Interviewer: The target is a nucleotidyltransferase family protein from a Verrucomicrobiota bacterium, and its most distinctive feature here is a phenylalanine standing on a surface loop. The binder is a 63-residue miniprotein. These are the two chains at the outset.
Target: MDEILQALNDAKVDYLLIGGMNFLLRHLPELTFDVDIWVRDDAANLEQLNCALRRLGAEWGRTEAEWRPVPDDWRWLQGQGLFCLTTRHGALDVFRDVRGLEGRFAECRARGLSSTTGTGVRFIGLCDEDMLACQEALPPAERKIRRMEILREAIRRAKTT
Starting binder: MIFNVLGFEYEIKEEGGKLYLEVADAAGKVIRREQISEEEAREIIRDYRIWDASEGYIHFSPY

Predicted structure:
Amino acid sequence: MDEILQALNDAKVDYLLIGGMNFLLRHLPELTFDVDIWVRDDAANLEQLNCALRRLGAEWGRTEAEWRPVPDDWRWLQGQGLFCLTTRHGALDVFRDVRGLEGRFAECRARGLSSTTGTGVRFIGLCDEDMLACQEALPPAERKIRRMEILREAIRRAKTT
Amino acid sequence: MIFNVLGFEYEIKEEGGKLYLEVADAAGKVIRREQISEEEAREIIRDYRIWDASEGYIHFSPY
Repeated sequence: MDEILQALNDAKVDYLLIGGMNFLLRHLPELTFDVDIWVRDDAANLEQLNCALRRLGAEWGRTEAEWRPVPDDWRWLQGQGLFCLTTRHGALDVFRDVRGLEGRFAECRARGLSSTTGTGVRFIGLCDEDMLACQEALPPAERKIRRMEILREAIRRAKTT
Repeated sequence: MIFNVLGFEYEIKEEGGKLYLEVADAAGKVIRREQISEEEAREIIRDYRIWDASEGYIHFSPY
């Protein structure tokens, strides 16, 4: 994870850490196999993102047989709202928009939690309320019920202290 | 059982007849610990084995 975040920071990518890794770093152990990021969806930021992805040795493919290095030109990132990538430092999922928070990157970024990894890498994570909103927007069968329970408890505790 | 994902070390431990999941970060510090059931431990091991056999190409959930 730390090498992925460092490459994004070095390229000055504007992003939020989301999903299972963000939950793990804030609350309780949850096995997670990828780093999930939500990026500001504009040309300048996507160009910087593509620079970081190229440095990370990122590969993309719709099937196992189709995995190939990401293009030099950033415009391939306009083809989908979600990319499931591999890098030399692990799996990276890139969101241009997030279900339940559509079009609200700037708002969610402003209320995000500033944090630092154990090795000193800075990042901003999606706040607990916004993580809960993501889960509530999923079809019921896709929701992580235990994650939602812990988020609700954390939100409640923050209101009473 | 000890395994590594994304620079984090996961350990399933038995202590006093109870099972725990511990997570250490890249600096080697245990940052999270929680008691788990035997069923939860089996599910964790199963998911890791599936992921490991795929050589990291399987994505379980993007959220």
What does the binder do with that phenylalanine?

Designer: It surrounds it. The target's Phe33 meets the binder's Val5, Leu6, Asp47, Trp51 and Phe60. To one side lie the target's Leu24, Leu25, Leu28, Pro29 and Leu31, a mostly greasy stretch. To the other are acidic Asp34 and Asp93, with Phe95 and Leu138 beyond, and basic Arg146 sits near two binder glutamates. All of this, shapes and rankings alike, comes from computation and not from the bench, so any claim about binding is a forecast.

Interviewer: The starting design is the reference, then. Take Leu6Lys + Gly56Glu. What do the original residues touch?

Designer: Leu6, in a binder loop, trades backbone hydrogen bonds with the target's Met1 and rests against Met21, Phe33, Asp34, Val35 and Gly90. Gly56, in another loop, has no steady contact. The double mutant is far inferior by the score, so the reference stays. Its pose is too uncertain to read new contacts from. A charged lysine probably suits Leu6's largely nonpolar surroundings poorly, but the pair cannot be separated, so neither mutation takes the blame alone.

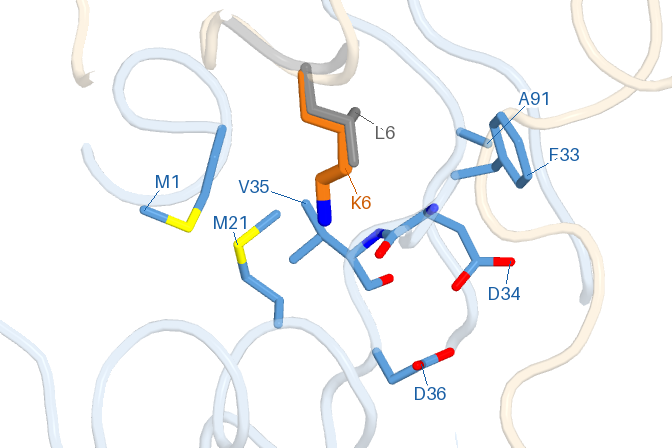
Leu6Lys laid onto the earlier design's pose, with the old side chain in gray, the new one in orange, and the target's Met1, Met21, Phe33, Asp34, Val35, Asp36 and Ala91 in blue. Each close-up shows one of several predicted models, with close polar atoms joined by dashes; the text counts only contacts that most of the models share.

Interviewer: Now Ile31Leu, on the binder's fourth strand.

Designer: Ile31 only grazes the target's Leu25. With leucine there, the design is inferior by the score, and the reference holds. The model offers no dependable placement for the new side chain. Since the two residues are alike in size and greasiness, and the original contact is so slight, the contacts do not explain the drop.

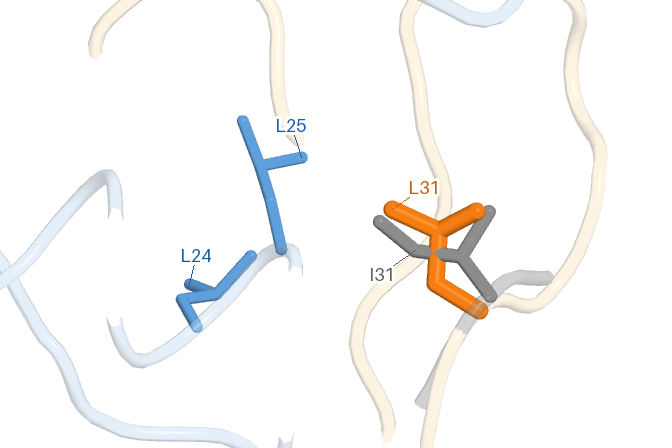
Ile31Leu beside the target's Leu24 and Leu25.

Interviewer: One position along the same strand, Arg32Glu reverses a charge. What is at stake?

Designer: The arginine's side chain hydrogen-bonds to the backbone of the target's Leu24, Leu25 and His27, and it lies against Leu24, Leu28 and Pro29. By the score, the glutamate version is inferior, and it is not carried forward. Its pose is not reliable enough to list replacement contacts. The likely problem is the negative charge, which is poorly matched to a spot where a positive side chain had settled.

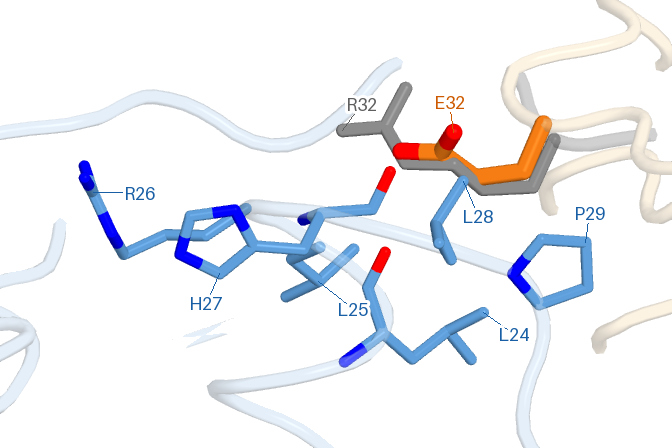
Arg32Glu near the target's Leu24, Leu25, Arg26, His27, Leu28 and Pro29.

Interviewer: And Tyr10Phe, on the second strand, which removes just a hydroxyl?

Designer: Tyr10 leans on the target's Leu31. The phenylalanine design is inferior by the score, leaving the reference in place. No trustworthy pose shows what Phe10 touches. Phenylalanine could also lean on a leucine, so the listed contact does not account for the loss; all that can be said is that the hydroxyl is the only thing removed.

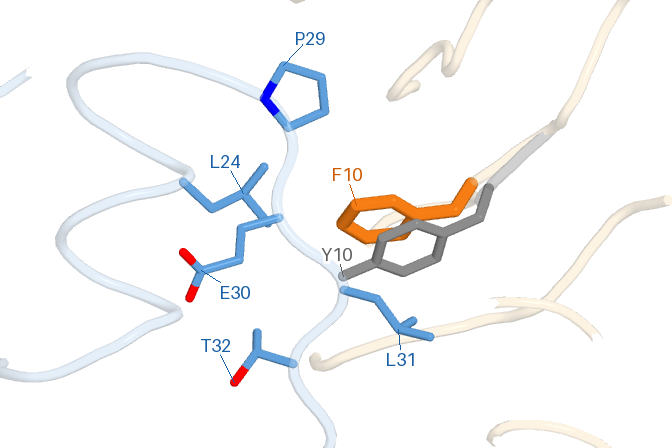
Tyr10Phe laid onto the earlier design's pose, with the target's Leu24, Pro29, Glu30, Leu31 and Thr32.

Interviewer: Ile44Phe goes the other way, adding bulk on the binder's helix. What does Ile44 reach?

Designer: Very little: a light brush against the target's Leu31. The mutation makes the design inferior by the score, and the reference is unchanged. The new ring has no confidently modelled position. One plausible reading is that the larger aromatic side chain does not fit the space that isoleucine occupied.

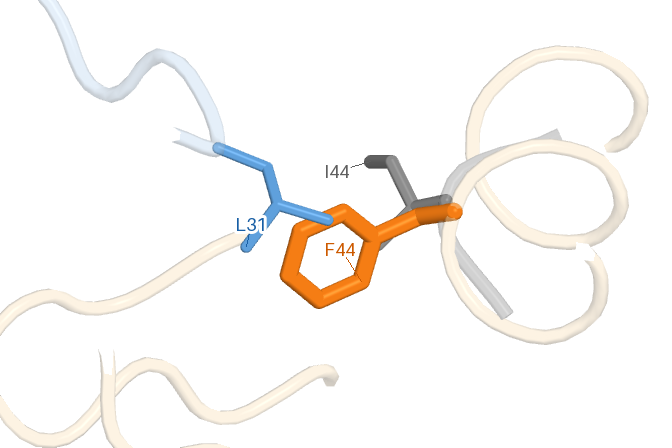
Ile44Phe laid onto the earlier design's pose, with the target's Leu31.

Interviewer: Phe60His brings us back to the target's phenylalanine.

Designer: Phe60, in a binder loop, packs directly against the target's Phe33, ring against ring residue. Histidine there is far inferior by the score, and the reference remains. Where His60 would sit is unclear in the model. Histidine is also aromatic, but it is smaller and more polar, which probably makes it a weaker partner for a greasy ring.

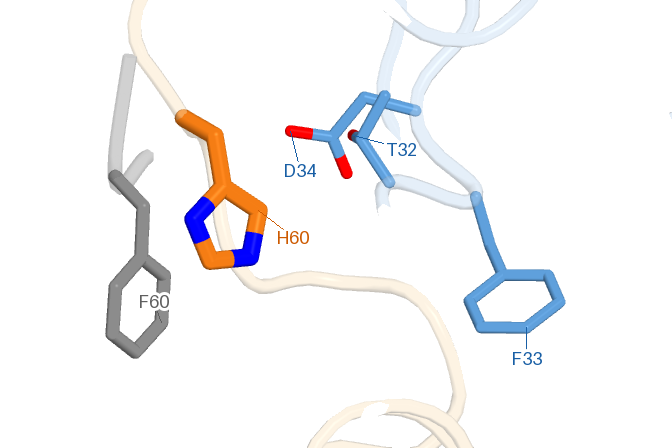
Phe60His near the target's Thr32, Phe33 and Asp34.

Interviewer: Glu40Asp keeps the charge and shortens the side chain. What does Glu40 do?

Designer: From the binder's helix, it forms a salt bridge with the target's Arg146. The aspartate design is inferior by the score, so it is set aside. The prediction does not fix Asp40 well enough to say whether the bridge survives. A shorter reach toward the arginine is the likely handicap.

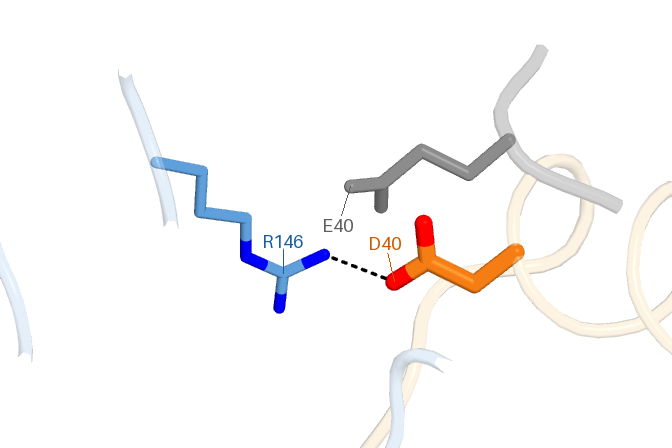
Glu40Asp and the target's Arg146.

Interviewer: Glu34Pro + Glu40Pro changes both glutamates near that arginine.

Designer: Both form salt bridges with the target's Arg146, and Glu34, on the fourth strand, also packs against Leu28 and Pro29. The double-proline design is far inferior by the score; the reference stands. Neither proline has a believable pose. Proline carries no charge, so neither can replace a salt bridge, which is a likely part of the cost. How that cost divides between the two positions is unknown.

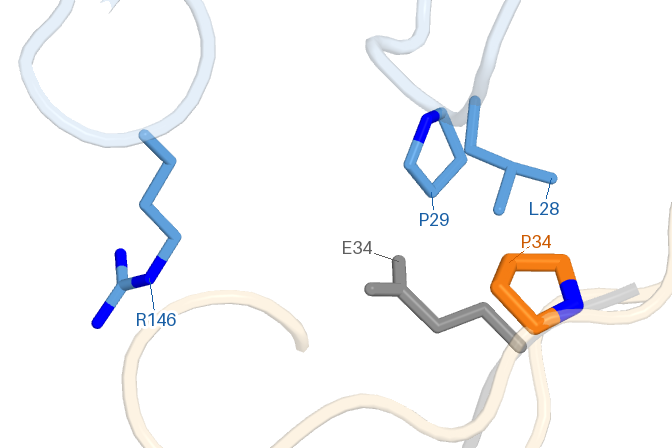
Glu34Pro near the target's Leu28, Pro29 and Arg146.

Interviewer: Then Glu34Asp by itself, with the same starting contacts?

Designer: The same: packing on the target's Leu28 and Pro29, plus the salt bridge with Arg146. This design is superior by the score and becomes the reference. Asp34 keeps every one of those contacts, so they show that the shorter acid is tolerated but not why it ranks higher.

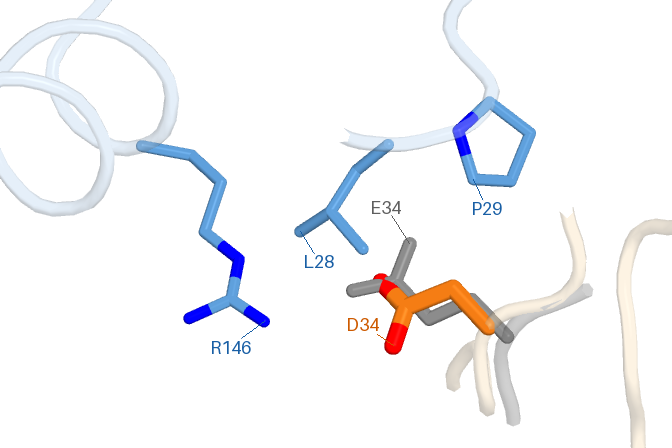
Glu34Asp with the target's Leu28, Pro29 and Arg146.

Interviewer: On that new reference, Pro62Ile near the binder's tail.

Designer: Pro62 packs on the target's Phe95. Swapping in isoleucine leaves the design level with the reference by the score, and the mutation is not kept. Ile62 makes the same contact. Elsewhere, the binder's Tyr63 picks up packing on the target's Ile18, while Tyr10 loses a side-chain hydrogen bond to the backbone of Thr32. One nonpolar side chain replacing another against Phe95 fits with so little change.

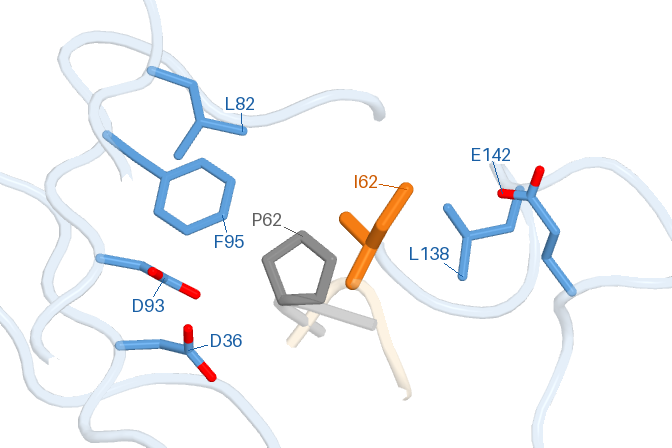
Pro62Ile near the target's Asp36, Leu82, Asp93, Phe95, Leu138 and Glu142.

Interviewer: Phe8Tyr adds a hydroxyl on the second strand. What surrounds Phe8?

Designer: A greasy patch of the target: Met1, Met21 and Leu25. The tyrosine design is superior by the score and takes over as the reference. Tyr8 still packs on Met1 and Leu25, no longer on Met21, and gains a hydrogen bond to the target's Asp2. The binder's Leu6 also picks up packing on Met1. The likely benefit is a polar partner for Asp2 without giving up the aromatic ring.

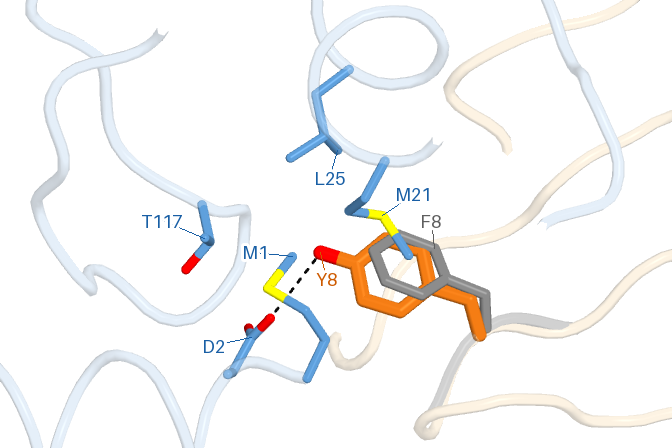
Phe8Tyr with the target's Met1, Asp2, Met21, Leu25 and Thr117.

Interviewer: Tyr57Arg next, in a binder loop.

Designer: Tyr57 packs on the target's Trp67. With arginine, the design is on a par with the reference by the score and is not carried forward. Arg57 still packs on Trp67. That shared contact fits the tie: arginine is charged, but its long side chain can lie against an aromatic ring too.

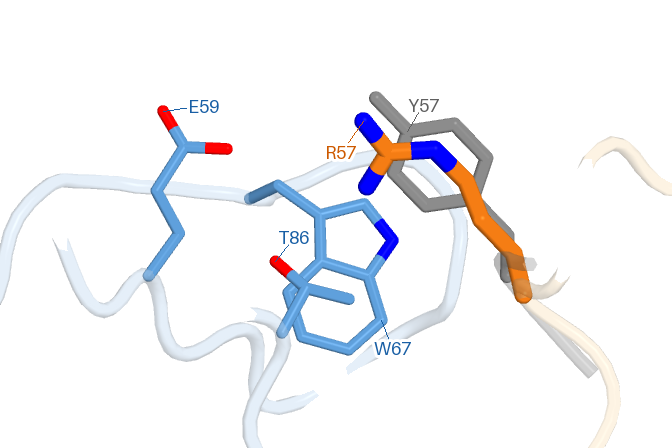
Tyr57Arg near the target's Glu59, Trp67 and Thr86.

Interviewer: His59Val + Tyr63Trp alters two residues close to the tail. What do they hold?

Designer: A good deal. His59 packs on the target's Cys84 and Leu85 and hydrogen-bonds to Asp93. Tyr63 packs on Phe95, Val98, Cys134 and Leu138, its side chain hydrogen-bonds to the backbone of Arg99, and its own backbone hydrogen-bonds to Arg147. The pair is far inferior by the score, and the reference is retained. The model cannot place either new residue with confidence. Valine's side chain cannot hydrogen-bond to Asp93, which may contribute, but the tryptophan's share cannot be told apart.

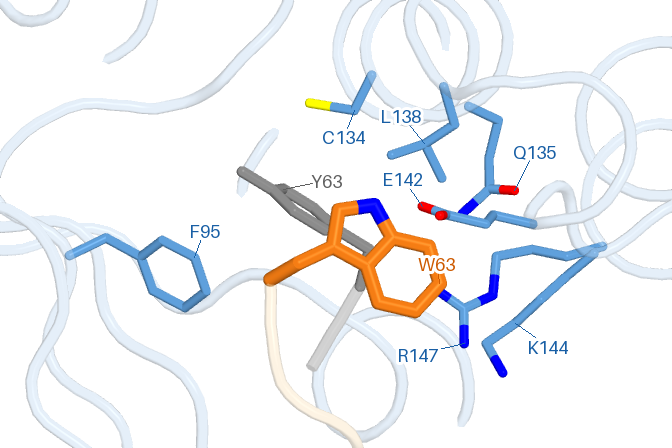
Tyr63Trp near the target's Phe95, Cys134, Gln135, Leu138, Glu142, Lys144 and Arg147.

Interviewer: Back to position 32, with Arg32Lys. The charge stays positive.

Designer: Arg32 still has its side-chain hydrogen bonds to the backbone of the target's Leu24, Leu25 and His27, and its packing on Leu24, Leu28 and Pro29. By the score, lysine matches the reference without displacing it. Lys32 loses those hydrogen bonds but packs on Leu24, Leu25, His27, Leu28 and Pro29, and the binder's His59 gains a hydrogen bond to the target's Asp34. The wider packing may offset the lost bonds.

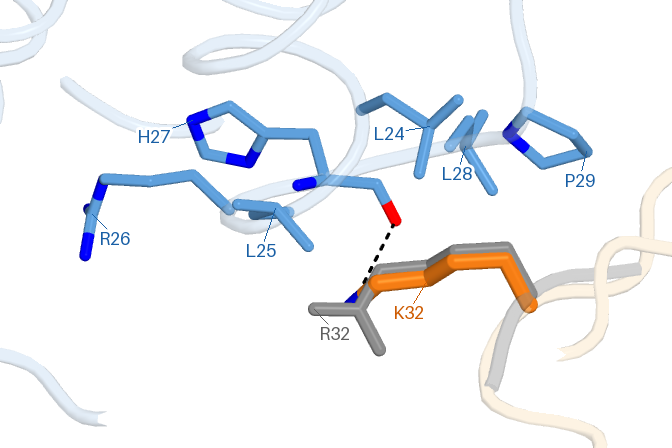
Arg32Lys with the target's Leu24, Leu25, Arg26, His27, Leu28 and Pro29.

Interviewer: And Arg32Gln, which drops the charge altogether?

Designer: It starts from the same arginine contacts. The glutamine design, too, is equal to the reference by the score, and the arginine stays. Gln32 keeps a hydrogen bond to the backbone of the target's Leu24 and packs on Leu24, His27, Leu28 and Pro29. Glutamine is close to glutamate in size, yet only glutamate ranks lower here, which points to negative charge as the thing this spot resists.

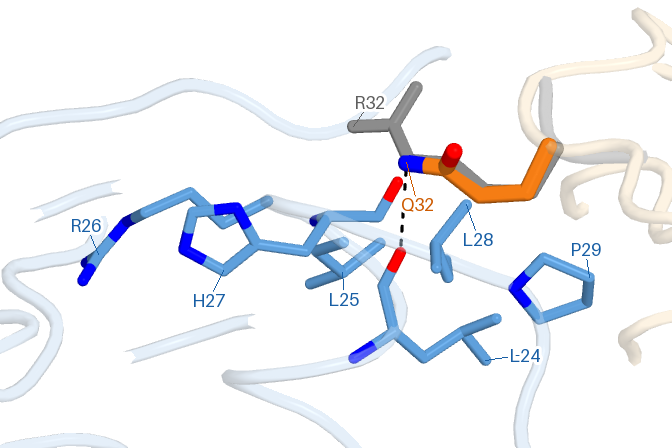
Arg32Gln with the target's Leu24, Leu25, Arg26, His27, Leu28 and Pro29.

Interviewer: Leu21Phe + Pro62Ile brings the isoleucine back with a partner on the third strand.

Designer: Leu21 packs on the target's Pro29, and Pro62 on Phe95. The combination is superior by the score and is the new reference. Phe21 now covers Pro29, Glu30 and Leu31, while Ile62 keeps Phe95. The binder's Leu6 gives up Met21, and His59 exchanges its hydrogen bond to Asp93 for one to Asp34. Pro62Ile alone was neutral on an earlier reference, so the larger ring at position 21 probably matters more, though Leu21Phe is never tested by itself.

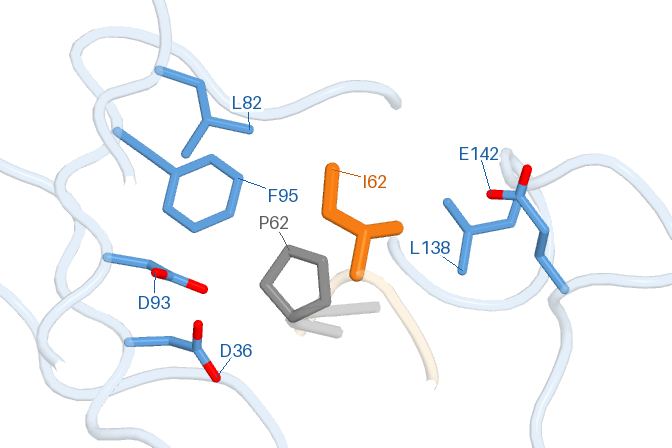
Pro62Ile near the target's Asp36, Leu82, Asp93, Phe95, Leu138 and Glu142.

Interviewer: Does Tyr57Arg look any different on this reference?

Designer: Tyr57 now packs on the target's Glu64 as well as Trp67. The arginine design again draws level with the reference by the score, and the tyrosine stays. Arg57 packs on Glu64 and forms a salt bridge with it, but loses Trp67. A charge pairing gained for an aromatic contact lost may roughly cancel out.

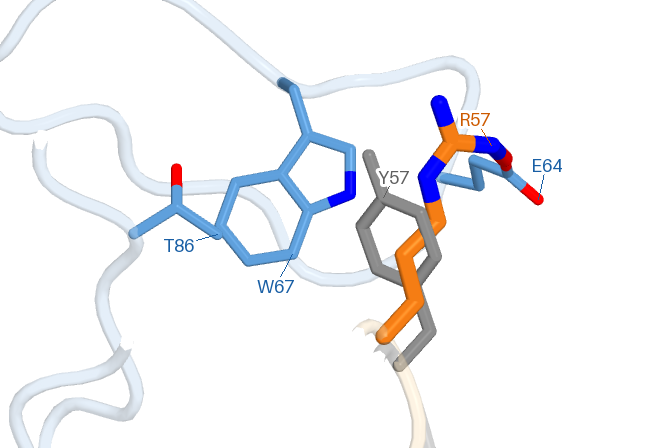
Tyr57Arg with the target's Glu64, Trp67 and Thr86.

Interviewer: Tyr8Phe takes the hydroxyl off position 8 again.

Designer: Tyr8 packs on the target's Met1 and Leu25 and hydrogen-bonds to Asp2. Without the hydroxyl, the design is inferior by the score, so the reference keeps its tyrosine. Phe8 packs on Met1, Met21 and Leu25, and the binder's Leu6 shifts from Met1 to Met21, while Ile62 loses Phe95. Extra packing on Met21 does not make up the difference; the missing bond to Asp2 is the likely reason.

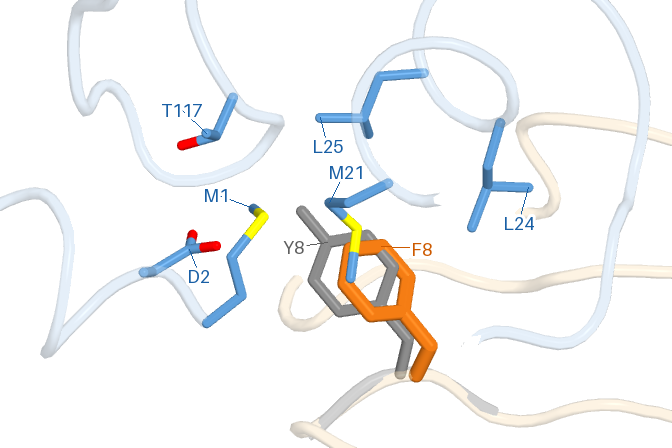
Tyr8Phe with the target's Met1, Asp2, Met21, Leu24, Leu25 and Thr117.

Interviewer: So which design ends up on top?

Designer: The one carrying Phe8Tyr, Leu21Phe, Glu34Asp and Pro62Ile. It is far superior to the starting design by the score, and its interface is modelled with confidence. Whether it binds in reality is unknown.
Final binder: MIFNVLGYEYEIKEEGGKLYFEVADAAGKVIRRDQISEEEAREIIRDYRIWDASEGYIHFSIY

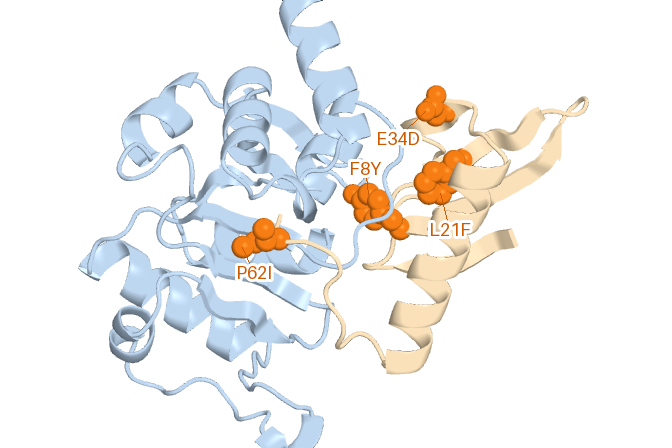
The whole final complex, with the target in pale blue, the binder in pale orange, and the side chains that differ from the start as orange spheres.

Interviewer: What, then, does this target want from a binder?

Designer: The predictions favor a greasy, aromatic grip on the target's Phe33. Phe60 is the tested part of it, and histidine is a poor substitute. Val5, Trp51 and Asp47 touch Phe33 too, but they are never varied, so their importance is only presumed. Beside Met1 and Leu25, position 8 wants an aromatic ring with a hydroxyl that can bond to Asp2; tyrosine ranks above phenylalanine in both comparisons. Tyrosine is also preferred at position 10, for reasons the contacts leave open.

Interviewer: And along the Leu24 to Leu31 stretch?

Designer: Position 21 seems to gain from a large aromatic side chain over Pro29, Glu30 and Leu31, with the caveat that it arrives alongside Pro62Ile. Position 32 accepts arginine, lysine or glutamine but not glutamate, so negative charge is best avoided there. Facing Arg146, the predictions favor acids of particular lengths: aspartate at 34, glutamate at 40. Prolines at both together do badly. Isoleucine is favored at 31 and 44 despite their faint contacts.

Interviewer: What about the far end, near Phe95?

Designer: Position 62 needs something nonpolar against Phe95, and proline or isoleucine will do. Position 57 takes tyrosine or arginine equally well, near Trp67 and Glu64. His59 and Tyr63 are best left alone as a pair, since changing both is costly, though which matters more is unresolved. The same caution covers Leu6 and Gly56: putting charges at both is strongly disfavored, and the lysine in Leu6's nonpolar setting is only the likelier culprit.